Designing a minibinder against ribonuclease H

Our target is ribonuclease H from the Patescibacteria group.

Target sequence: MKINQVLYVYTDGGARGNPGPAAIGVVISKAHNEQDGSIITRFGRRVGETTNNVAEYRAVIAALEFIATQKLPCQRINFFLDSQLVVSQLTGEFKIKQPHLRTLVDSVHALVRRLGTEVSFTHVSRSRNKHADELVNQALDDPDMTASA

Starting binder sequence: MTLEEAIRLGRRVLSEYPEFTVEEARELNPDEYHLRVRAGDRRFNLFVMVADNLVYVYDQDGVYLEEAPISDLQ

Computed backbone of the complex, before any changes:
Amino acid sequence: MKINQVLYVYTDGGARGNPGPAAIGVVISKAHNEQDGSIITRFGRRVGETTNNVAEYRAVIAALEFIATQKLPCQRINFFLDSQLVVSQLTGEFKIKQPHLRTLVDSVHALVRRLGTEVSFTHVSRSRNKHADELVNQALDDPDMTASA
Amino acid sequence: MTLEEAIRLGRRVLSEYPEFTVEEARELNPDEYHLRVRAGDRRFNLFVMVADNLVYVYDQDGVYLEEAPISDLQ
């Protein structure tokens, strides 16, 4: 079976200002440590002007959409984010009242349900999410980031 | 920011309540703090998110209540 793969997904989203110019960063890997030989893809892009929270959710959505669109074989997807608040919101431990954020969380859950794959969200320190963070900063610093990818 | 500074911001955001007691305080990152506090007869979860310039206020069951800019709590 070719679907026994576990995917390790590191995401970050951020804005310069809250709200301000914002970007996302995504790294999808076959191994826990983001080693180069295990990386399936990495990408970053601007997402317009918005808040840090919206950018964080959009990064998760972008990763799930990539996995679904590319039909990556996997039985489990392990997400790692450097914000405990966002992790707690995604797992449902803390509720969201703002309609626009709820819509994004609902999109994450709908994508997870459609994939039919077990998905987890785990907090990691910022130093252990540095590659996704670098992609965010590169997208914000370089207006041609999408052209070079 | 320090944990003591995060606690001070938490007290200010809940200044309308008669009493403020920290039951647990954690630094999750140098720019993210989680506080479990009691104010009056209610308990709250506060997230001090320095990069967002916000303190988020949740009740003990994780229900969102409000948020306030850190810059307004100086």

Every structure and outcome here comes from computation, and no affinity has been measured.

We begin with D52K, which is predicted to bind far more weakly than the starting design, our baseline. The binder's D52 sits in a loop, hydrogen bonding to the target's N52 and, through a backbone contact, to its N18. With lysine, the binder cannot be placed reliably. A long, positive side chain probably suits this polar spot poorly, and we keep the aspartate.

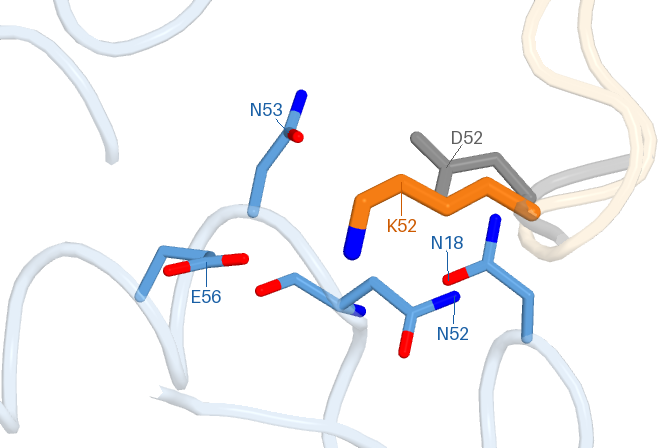
D52K laid onto the earlier design's pose near target N18, N52, N53 and E56, with the old side chain gray, the new one orange and target residues blue. Dashes in these pictures mark polar contacts in a single prediction; the text goes by what most predictions agree on, which may be fewer bonds.

With G62K, the predicted affinity for the target rises. The glycine in this binder loop offers only a backbone hydrogen bond to the target's K95. Lysine keeps that bond, lies against target E93 and F94, and forms a salt bridge with E93, so it plausibly helps through both its charge and its hydrocarbon stem. Next door, the binder's V63 and Y64 also engage K95, and farther off its N29 bonds to target H123. This design becomes the baseline.

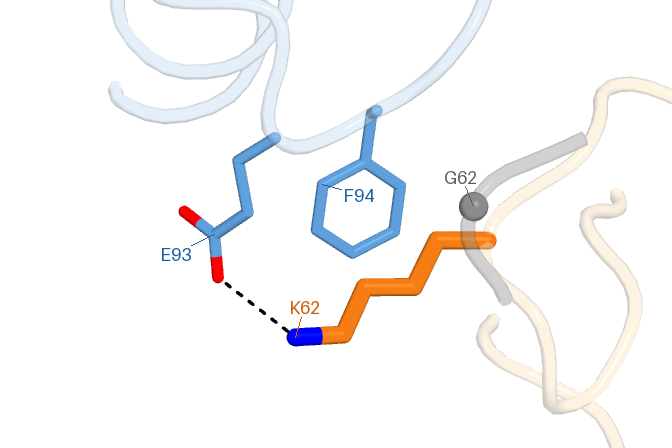
G62K beside the target's E93 and F94.

Given N45T, modelled binding drops. Asparagine and threonine both touch the target's F94 from the binder's third strand, but the new bonds from binder N29 to H123 and from binder Y64 to K95 disappear. Perhaps the branched threonine shifts the fit, though the local contact does not explain the loss. We stay with asparagine.

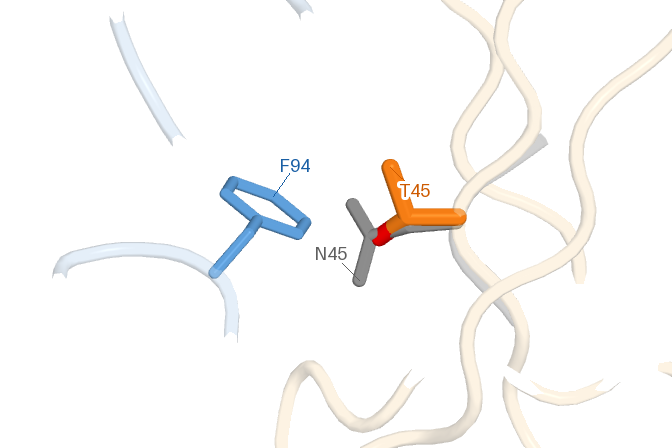
N45T next to the target's F94.

M49H is likely a large setback. On that same strand, the binder's M49 rests against the target's L85, and with histidine the modelled complex becomes uncertain. A flexible, nonpolar methionine can mould itself to a leucine, which a rigid, polar ring presumably cannot do as well.

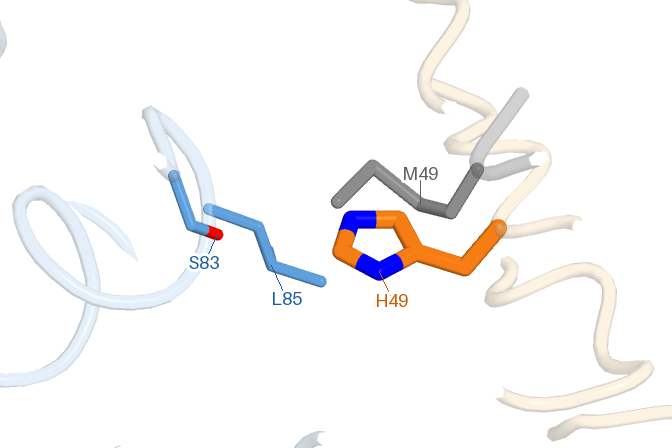
M49H near the target's S83 and L85.

Now compare Y58K with the baseline: much weaker, by prediction. From the binder's fourth strand, Y58 covers the target's L85 and F94 while hydrogen bonding to Q89. The lysine design has no dependable placement. It gives up the ring and the hydroxyl together, and either could matter.

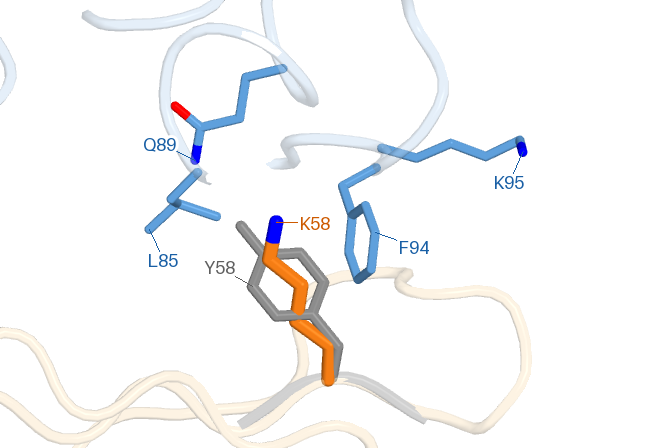
Y58K laid onto the earlier design's pose, with target L85, Q89, F94 and K95.

With Y56E, the computed affinity falls sharply. The binder's Y56, also on the fourth strand, is another neighbor of the target's L85. We get no trustworthy complex with glutamate, and a reasonable reading is that a charged group is a poor substitute for an aromatic face beside a leucine.

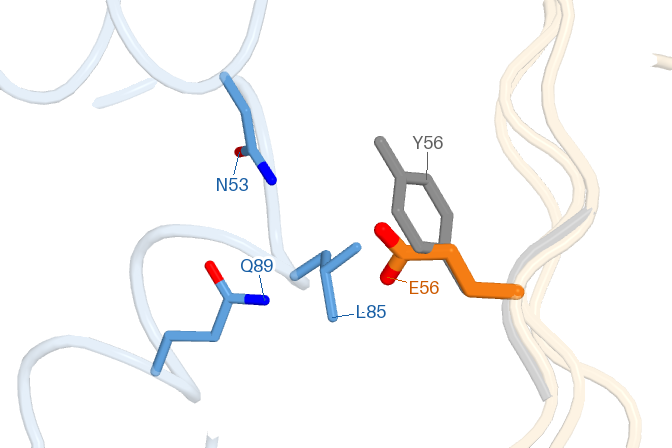
Y56E laid onto the earlier design's pose, with target N53, L85 and Q89.

Predicted binding, given Y64W, stays about level. In this binder loop, tyrosine makes a backbone hydrogen bond with the target's K95 and touches Q98. Tryptophan does both and also reaches K97. Elsewhere, binder E32 and E67 gain bonds to target S83 and Q98, while binder N29 loses its bond to H123. Extra contacts need not bring an advantage, and the baseline keeps tyrosine.

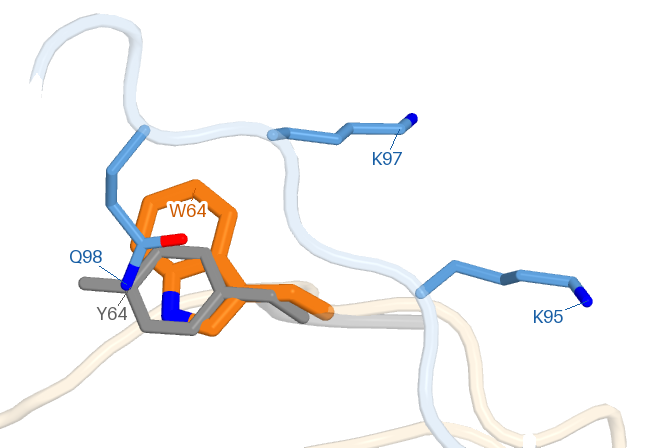
Y64W alongside the target's K95, K97 and Q98.

Y58W is expected to be a major step backward. The binder no longer settles convincingly on the target, although tryptophan is aromatic like the tyrosine it replaces. Taken with Y58K, this suggests that the space by target L85, F94 and Q89 calls for tyrosine's particular shape, its hydroxyl, or both.

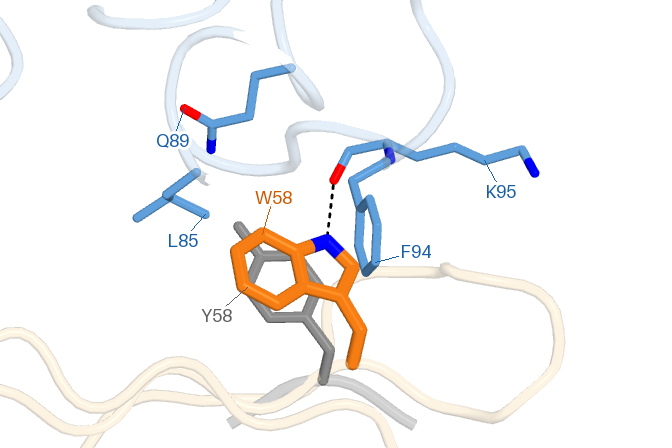
Y58W among the target's L85, Q89, F94 and K95.

Set F47T+Y56F against the baseline, and the prediction is far weaker binding. The binder's F47, on the third strand, touches the target's L85 and F94, and its Y56 touches L85. The new design's position is unresolved. Losing the ring at 47 could strip cover from that hydrophobic patch, but we cannot separate this from losing the hydroxyl at 56.

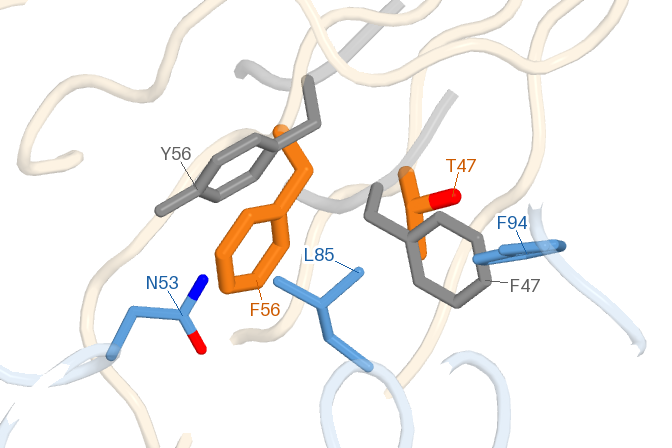
F47T+Y56F near the target's N53, L85 and F94.

With Y56W, the modelled affinity stays roughly where it was. Tryptophan leans on the target's L85 just as tyrosine does. Binder E67 gains a hydrogen bond to target Q98, and binder V63 loses touch with K95. Position 56 seems to accept another broad aromatic side chain, but with no clear gain we retain tyrosine.

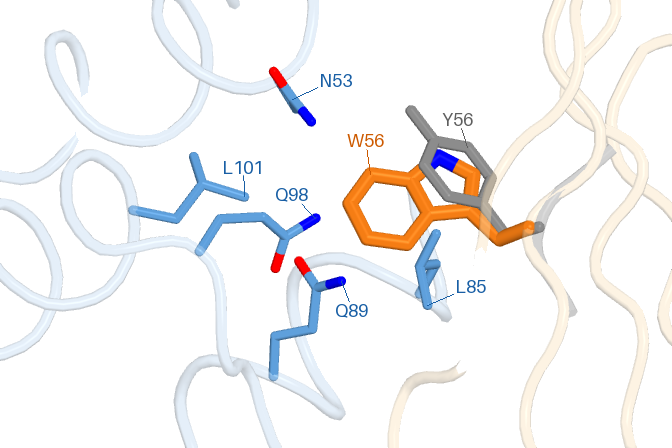
Y56W with the target's N53, L85, Q89, Q98 and L101.

Given K62W, predicted binding drops steeply. The binder's lysine lies along the target's E93 and F94 and pairs with the charge of E93. Tryptophan cannot form that salt bridge, and it leaves the complex in doubt. Since glycine gives a workable complex without the bridge, the bulk of the ring is probably part of the problem.

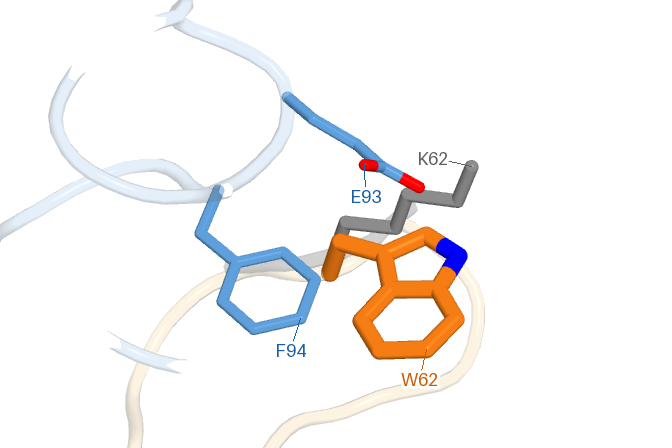
K62W beside the target's E93 and F94.

Y56M is likely a setback. Methionine is hydrophobic and might seem a fair partner for the target's L85, yet we get no reliable arrangement. With tryptophan tolerated and glutamate much worse, we can infer that binder position 56 favors a broad ring, and that hydrophobicity alone falls short.

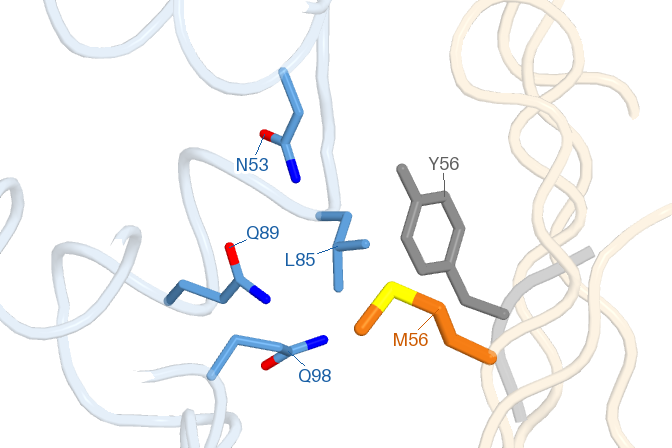
Y56M near the target's N53, L85, Q89 and Q98.

A51I, next to the baseline, comes out far weaker in the prediction. The binder's A51 sits in a loop and has a backbone hydrogen bond with the target's N52. Isoleucine has the same backbone atoms, yet the binder's placement becomes unclear. Its larger, branched side chain may keep the loop from approaching closely.

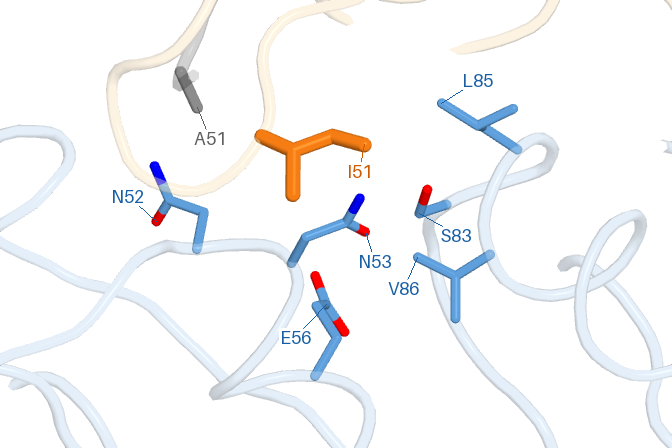
A51I laid onto the earlier design's pose, with target N52, N53, E56, S83, L85 and V86.

With D31V, the expected affinity falls. In another binder loop, D31 forms a salt bridge with the target's R126. Valine has no charge to offer the arginine, and the resulting complex is uncertain. That charge pair probably helps hold the binder, so aspartate stays.

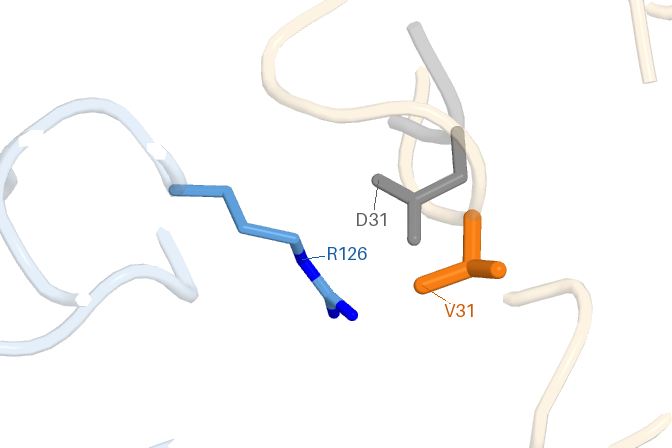
D31V facing the target's R126.

Given L28V+N45H, computed binding rises substantially. On the binder's first strand, leucine touches the target's Q84, while valine touches both Q84 and H123. Histidine at 45 meets target F94 as asparagine does, perhaps with a better face for the aromatic ring. The surroundings adjust too: binder N29 trades its bond to H123 for one to R126, binder E32 bonds to S83, and at target N52, binder A51 nestles in while binder D52 loses its hydrogen bond. We cannot credit either substitution alone, and both enter the baseline.

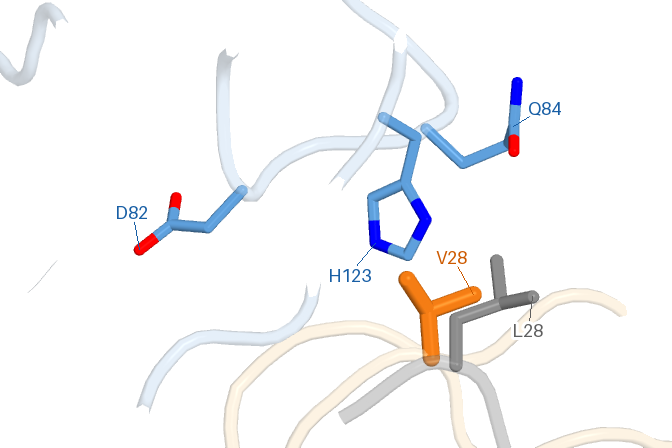
L28V, from L28V+N45H, near the target's D82, Q84 and H123.

P30N+F47Y is likely a severe setback. The binder's loop residue P30 only grazes the target's R126, whereas its F47 sits against L85 and F94. With both changed, no credible placement emerges. Removing proline may loosen the loop, or the added hydroxyl may fit badly in a nonpolar contact, and this design cannot tell us which.

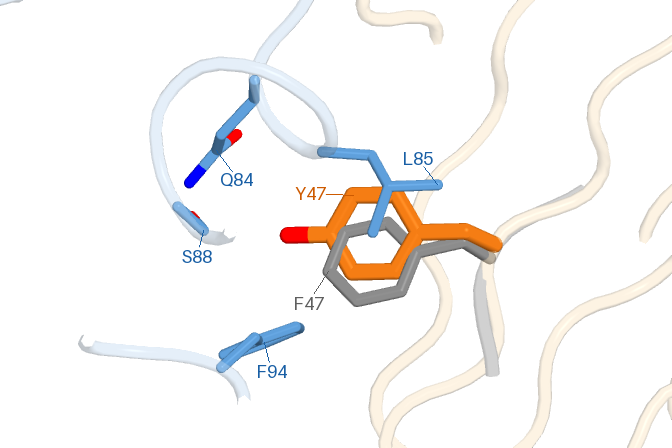
F47Y, from P30N+F47Y, with the target's Q84, L85, S88 and F94.

Compare K62F with the baseline, and predicted binding is much weaker. Phenylalanine, like tryptophan, gives up the salt bridge to the target's E93 and leaves the complex poorly defined. Even with the target's F94 close by, this binder loop seems to prefer a slender, positive side chain to a ring.

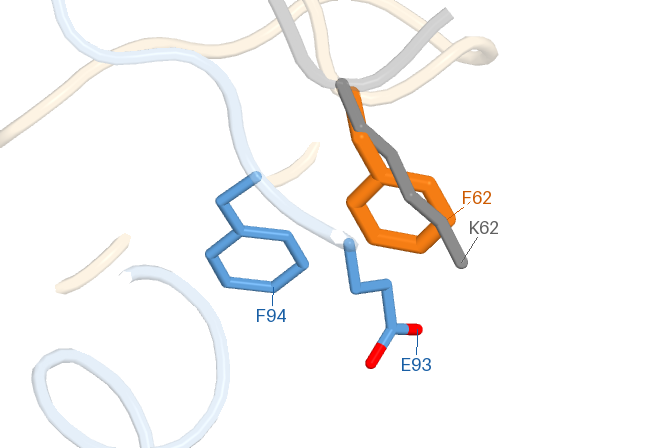
K62F beside the target's E93 and F94.

With F47W, the predicted affinity rises. Tryptophan keeps phenylalanine's contacts with the target's L85 and F94 and extends to Q84. Binder Y64 also comes to touch target I96, while binder N29 loses its bond to R126. The larger ring probably covers the patch more fully, and we carry it forward.

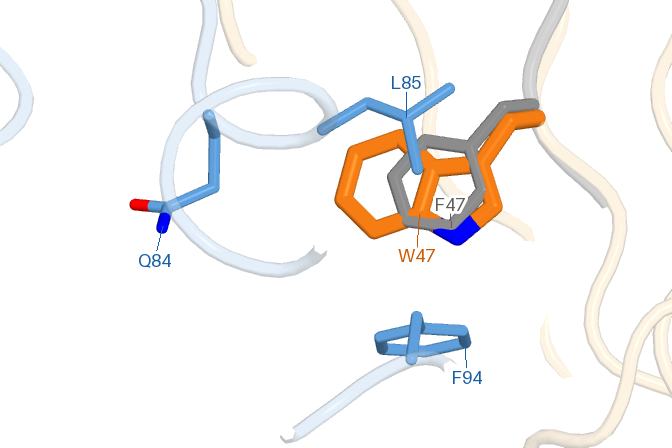
F47W against the target's Q84, L85 and F94.

That brings us to the best design overall, L28V+N45H+F47W+G62K. It is predicted to bind far better than the starting design, and its interface is modelled with confidence.

Final binder sequence: MTLEEAIRLGRRVLSEYPEFTVEEAREVNPDEYHLRVRAGDRRFHLWVMVADNLVYVYDQDKVYLEEAPISDLQ

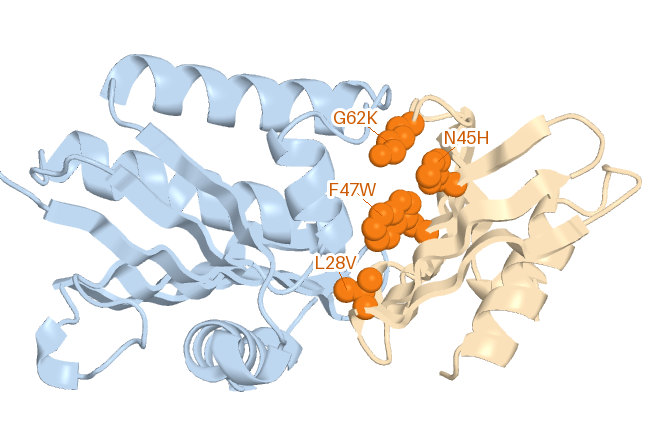
The whole final complex, with the target pale blue, the binder pale orange and the side chains that differ from the start as orange spheres.

So what does this target want? The predictions favor a hydrophobic, largely aromatic cover for its L85 and F94. On the binder, that means tryptophan at 47, methionine at 49, tyrosine or tryptophan at 56, and tyrosine at 58, where it also bonds to target Q89. Valine at 28 and histidine at 45 are favored as a pair.

Around that center, the predictions favor complementary charges: binder K62 for target E93, and binder D31 for target R126. They also favor keeping the binder's small A51 and acidic D52 by the target's asparagines. Binder positions 62 and 64 hold the backbone of target K95, with either tyrosine or tryptophan serving at 64. Binder N29, E32 and E67 add hydrogen bonds, though no substitution tests them.

The same predictions argue against lysine, glutamate or histidine at the positions tested beside target L85, and against methionine at 56, threonine at 45, lysine at 52 and valine at 31. Bulk needs care too: a bigger side chain is favored at 47, but tryptophan at 58, isoleucine at 51 and aromatic rings at 62 are all predicted to weaken binding greatly.